The target was a Lar family restriction alleviation protein.

Target sequence: MKPMIFDLNLPQWASLLECPFCGGNAELFSDGDGVYAGCATRQCVIKPITDTYETKREAIRAWNRRPA

Starting minibinder sequence: QSLAERVISAILRFLEQNPGMYFAASLREAARIAGEEPDEEDAEPPLPPSRRARRAFARRRFRRLKRRIRRSPRLARRLARQIEKNTPGLPSQ

Modelled complex:
């Protein structure tokens, strides 16, 4: 059973990088399958989002992974 | 290659480099930048319930975004500047 997460706050030890397209803030979001990270800036046209993961940690890692 | 196609290509390269990501797209904001009236298809519906359906949804929204980029030089220029500023390693033109 995937957890329903009502508290999508970042852990104290973690942060989300800025959106790679608009430079704005990112946030964690919940869907029916789990947690994903995405651009939270209303004015962002592209609005990238990650895949959905079981944990906040996985979503944060996926969002912060930037290819070399 | 037109500016619109260069912008679209840069966005697609990002997807290739980041296979676990896709785009929800804000079609209403795209319409506003383009100076166009938003329509019902520009609304942000709830995300579909499954991972496969969400990916199909994102592909459809991105297809609509691409069409708008192609027809709006204002939107294409705005996105090109954002990509150049915020996405190092992607083409700037």
């Amino acid at each position: 059973m995937k957890p329903m997460i009502f508290d999508l706050n970042l852990p104290q030890w973690a942060s989300l990088l800025e959106c790679p397209f608009c430079g704005g803030n990112a946030e964690l979001f919940s869907d029916g399958d789990g947690v994903y990270a995405g651009c939270a800036t209303r004015q962002c046209v592209i609005k990238p989002i990650t895949d959905t993961y079981e944990t906040k940690r996985e979503a944060i890692r996926a969002w912060n992974r930037r290819p070399a | 290659q037109s500016l619109a196609e260069r912008v679209i290509s840069a966005i697609l390269r990002f997807l290739e480099q980041n296979p676990g990501m896709y785009f929800a797209a804000s079609l209403r904001e795209a319409a506003r930048i383009a100076g166009e009236e938003p329509d019902e298809e520009d609304a942000e519906p709830p995300l579909p319930p499954s991972r496969r359906a969400r990916r199909a949804f994102a592909r459809r929204r991105f297809r609509r975004l691409k069409r708008r980029i192609r027809r709006s030089p204002r939107l294409a220029r705005r996105l090109a500047r954002q990509i150049e500023k915020n996405t190092p390693g992607l083409p700037s033109q």

All structures and binding outcomes were computed rather than measured, with designs judged by a model's score for the interface.

The first round tested R54N in the binder's third helix, where arginine formed a salt bridge with target D31 and a hydrogen bond with T52. By the score, the variant was level with the starting design, which remained the template for further mutations. The shorter asparagine only grazed target D31, Y36 and T52, but new contacts elsewhere, including a backbone hydrogen bond from binder P49 to target G32, may have compensated.

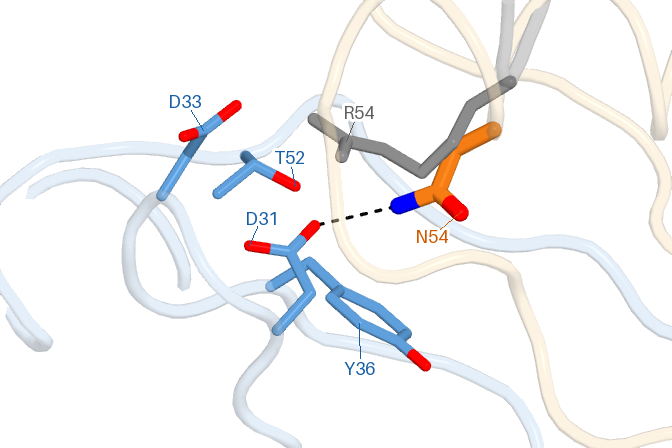
R54N beside target D31, D33, Y36 and T52, with the old side chain gray, the new one orange and target residues blue. In every panel, a dashed line is a polar contact in that particular model; the text follows the consensus of the predictions, so the two can differ.

The second round introduced A30F in helix 2, at an alanine that just reached target V45. This mutation was inferior by the score and was dropped. The phenylalanine could not be modelled in a reliable position, so crowding by its ring was only a possible explanation.

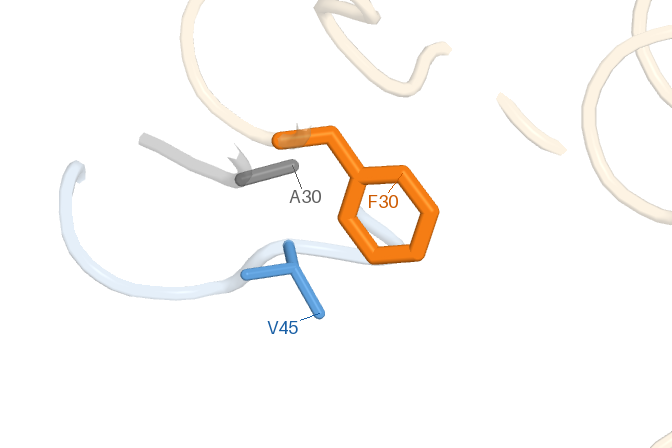
A30F beside target V45.

Next, F14G removed a helix 1 ring that rested against target P20 and F21. The score was essentially unchanged, and the template stood. Glycine scarcely touched target F21, and binder F23 and L79 lost some packing. However, binder L15 now met F21 while N18 reached target P20 and R66, suggesting that neighbours could cover for the missing ring.

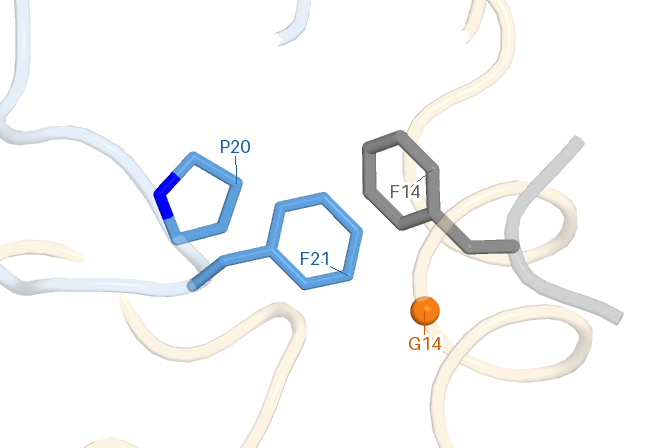
F14G beside target P20 and F21.

Round four paired Y22V in the binder's strand with Q82K in helix 4. The tyrosine lay against target T50 and D51 and shared a backbone hydrogen bond with I49, while the glutamine brushed target F21 and C22. The pair scored about the same as the template and was not kept. Valine preserved the backbone bond and packed against I49, and lysine stayed peripheral. The strand pairing apparently did not require an aromatic side chain.

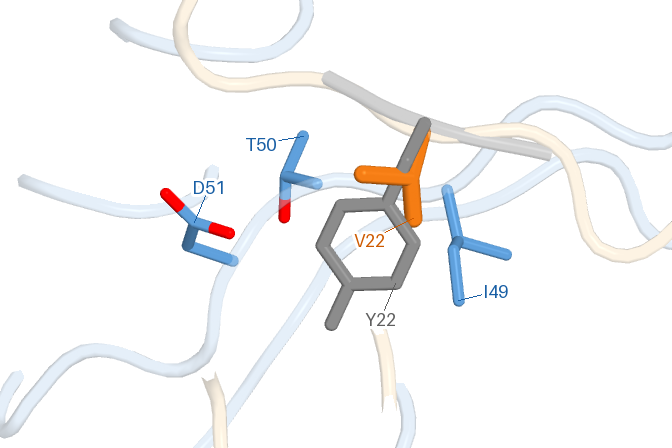
Y22V beside target I49, T50 and D51.

In round five, S26N altered the loop after the strand, where serine lay against target K47 and made a backbone hydrogen bond with V45. Superior by the score, this variant became the template. Asparagine retained both interactions, packed against V45 and hydrogen-bonded to the backbone of target R42. Its longer amide side chain probably supplied an additional anchor on this target loop.

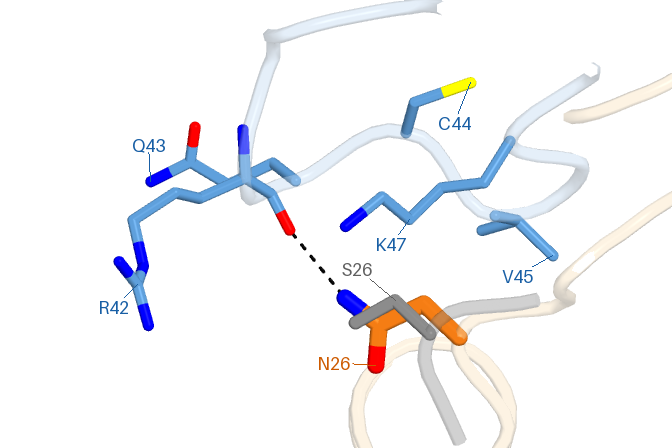
S26N beside target R42, Q43, C44, V45 and K47.

Round six combined E44I, at a loop residue salt-bridged to target K47, with R54Q, at the arginine contacting target D31, I49 and T52. The score hardly moved, and neither mutation was retained. Neither new residue held a stable target contact, which suggested that these salt bridges contributed little net predicted affinity.

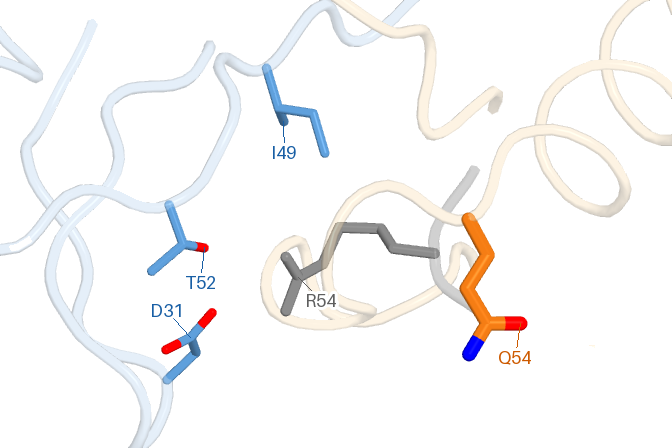
R54Q beside target D31, I49 and T52.

Y22M and R51A followed, replacing two residues that leaned on target D51: the strand tyrosine also hydrogen-bonded to it, and the helix 3 arginine formed a salt bridge. The double mutant was superior by the score and was carried forward. Methionine kept the backbone bond to target I49 and packed against I49 and D51, whereas alanine only skimmed target D33. Binder I11 and P88 also gained contacts. A flexible nonpolar chain may have suited the surface around I49, although neither mutation was tested alone.

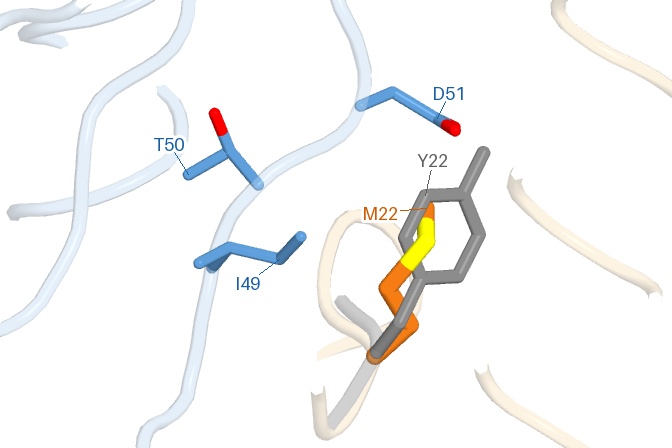
Y22M beside target I49, T50 and D51.

Round eight made two loop mutations, L47I and T87W. The leucine had rested on target Y36 and I49, and the threonine had hydrogen-bonded to the backbone of target P20. The result was comparable by the score, leaving the template in place. Isoleucine lost steady contact, and tryptophan exchanged hydrogen bonding for packing against P20. New contacts from binder M21 and A24 to target I49 may have offset the losses.

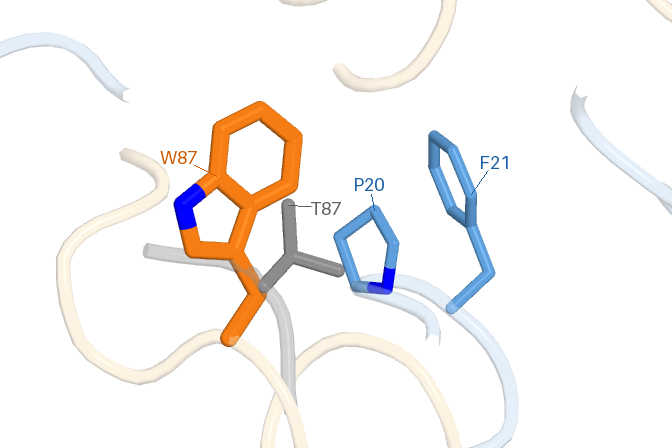
T87W beside target P20 and F21.

In round nine, Q17R changed a helix 1 residue lying against target P67, and L65F a helix 3 residue touching target V45. The score placed this variant as inferior, and it was set aside. The arginine made a hydrogen bond with target R65 involving the backbone, and the phenylalanine still met V45. Despite gains elsewhere, binder I11 and F23 lost their packing against target F21, and F23 also left P48. Disturbance of this hydrophobic cluster was a plausible cause, attributable to either mutation or both.

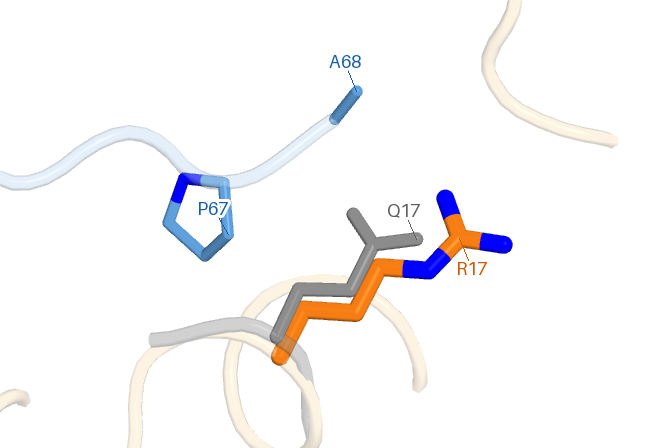
Q17R beside target P67 and A68.

Round ten joined I11L in helix 1 to E29N in helix 2. The isoleucine had contacted target F21 and I46, and the glutamate target Q43 and V45. This combination proved superior by the score and became the template. Leucine kept the same partners, while asparagine stayed against V45 and hydrogen-bonded to the Q43 backbone. Binder P49, A51 and R54 also gained contacts. Either a better hydrophobic fit or the added interactions could have been responsible.

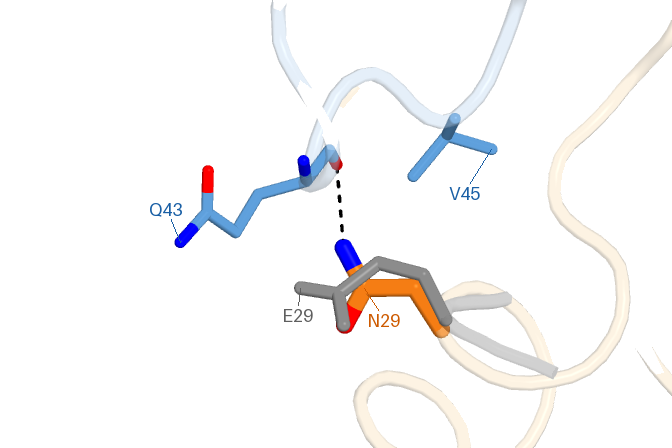
E29N beside target Q43 and V45.

The loop mutations G20L and N26Y came next. The glycine shared a backbone hydrogen bond with target D51, and the asparagine bonded to the backbones of target R42 and V45. Together they were inferior by the score and were discarded. Leucine added packing against target A62, and tyrosine spread across target R42, C44, V45 and K47, with both backbone pairings intact. However, the hydrogen bond to R42 disappeared, as did contacts from binder P49, A51 and R54. The extra bulk may have shifted the binder's seating.

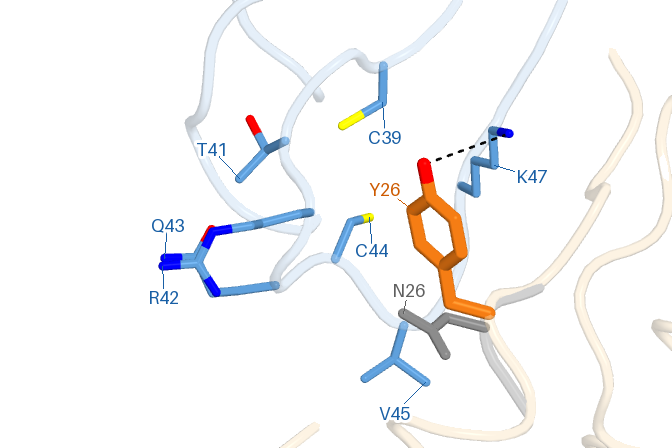
N26Y beside target residues including R42, C44, V45 and K47.

Round twelve applied N29E alone, replacing the asparagine bonded to the backbone of target Q43. The score showed no real difference, so the template kept asparagine. Glutamate packed against target Q43 and V45 without that bond, implying that the bond was dispensable and that I11L may have mattered more in round ten.

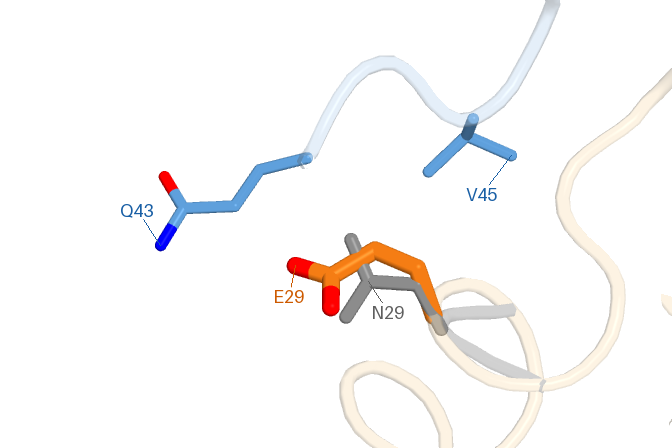
N29E beside target Q43 and V45.

I83L then altered a helix 4 residue resting on target F21. It was on a par with the template by the score and was not adopted. Leucine met the same ring, consistent with a contact tolerant of different branching.

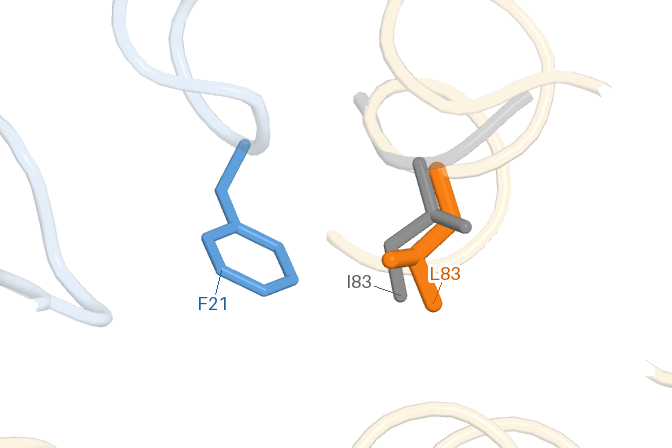
I83L beside target F21.

Round fourteen repeated N29E, at the asparagine touching target Q43 and V45, together with P91L, at a loop proline near the C terminus with no stable target contact. By the score the pair was superior, and both mutations entered the template. Glutamate packed as before, L91 made no lasting contact, and binder L65 regained target V45. Because N29E alone had been neutral, P91L was implicated, by itself or in combination, but the contacts did not explain how.

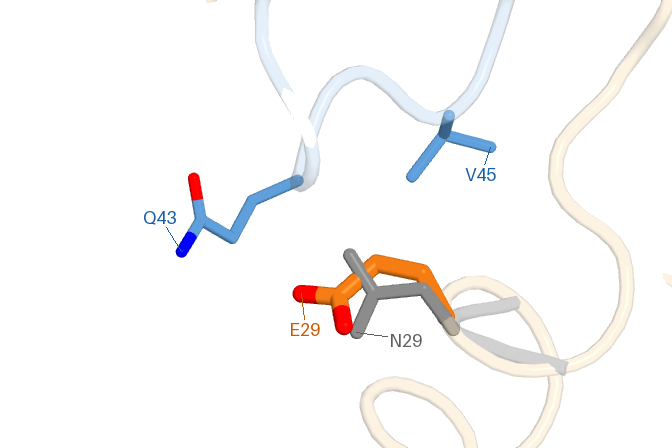
N29E beside target Q43 and V45.

Round fifteen introduced L11W and A30W, where leucine sat against target F21 and I46 and alanine grazed target V45. The variant was inferior by the score and went no further. W11 kept the same partners and W30 packed against V45, but binder R54 lost its packing against target D31, Y36 and I49. The large rings may have displaced the binder, in keeping with the earlier A30F result, though their effects were not separated.

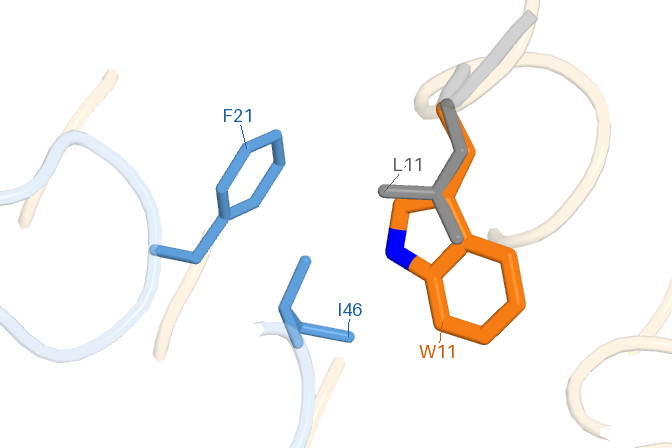
L11W beside target F21 and I46.

In round sixteen, I33L changed a helix 2 residue marginally touching target V45, and I83F revisited the contact with target F21. The two scored much like the template, which was retained. L33 settled against V45, F83 reached both F21 and target I46, and binder N86 gained contacts with target C22 and G23. These additions brought no evident gain in predicted binding.

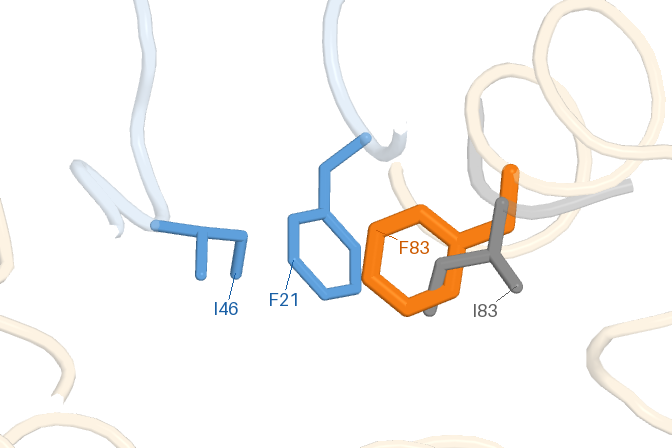
I83F beside target F21 and I46.

Round seventeen combined N26S and L47P, at loop residues that contacted target R42 and V45, and target Y36, respectively. The outcome was equivalent by the score, and the template stayed. Serine kept the V45 backbone bond and touched target K47 but lost R42, while proline had no steady partner. New contacts from binder A24, A51 and R54 may have masked the cost of giving up asparagine.

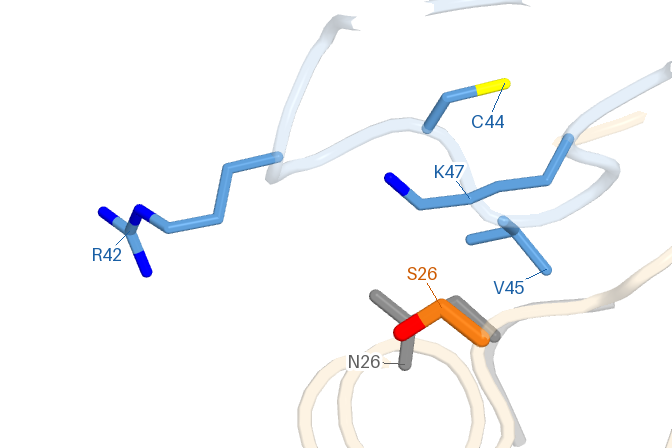
N26S beside target R42, C44, V45 and K47.

The best design overall was therefore the template from round fourteen, carrying I11L, Y22M, S26N, R51A and P91L. It was far superior to the start by the score, and its interface was predicted with confidence.

Final sequence: QSLAERVISALLRFLEQNPGMMFAANLREAARIAGEEPDEEDAEPPLPPSARARRAFARRRFRRLKRRIRRSPRLARRLARQIEKNTPGLLSQ

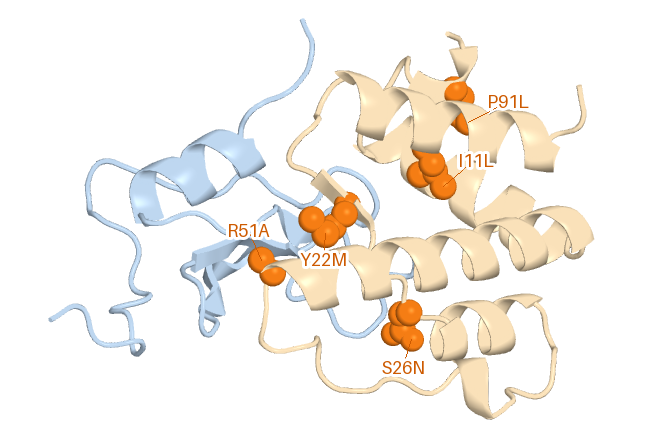
The final complex, with the target pale blue, the binder pale orange and side chains that differ from the start as orange spheres.

Overall, the predictions favored a binder whose residues 20 to 26 paired through backbone hydrogen bonds with target V45, I46, K47, I49 and D51. Nonpolar side chains surrounded this pairing: binder L11, F23, L79 and I83 covered the patch around target F21 and I46, M21 met target T50 and W63, and L65 met target V45. Asparagine at binder position 26, reaching the target R42 backbone, was the only substitution to help in isolation. Methionine at 22 with alanine at 51, and leucines at 11 and 91, were favored within combinations.

Binder positions 14, 29, 54 and 83 tolerated the replacements tried, and the salt bridges tested appeared dispensable. The predictions favored keeping position 30 small and, on the weaker evidence of paired mutations, avoiding added bulk at 11, 17, 20, 26 and 65, where larger residues kept or extended local contacts while others were lost elsewhere.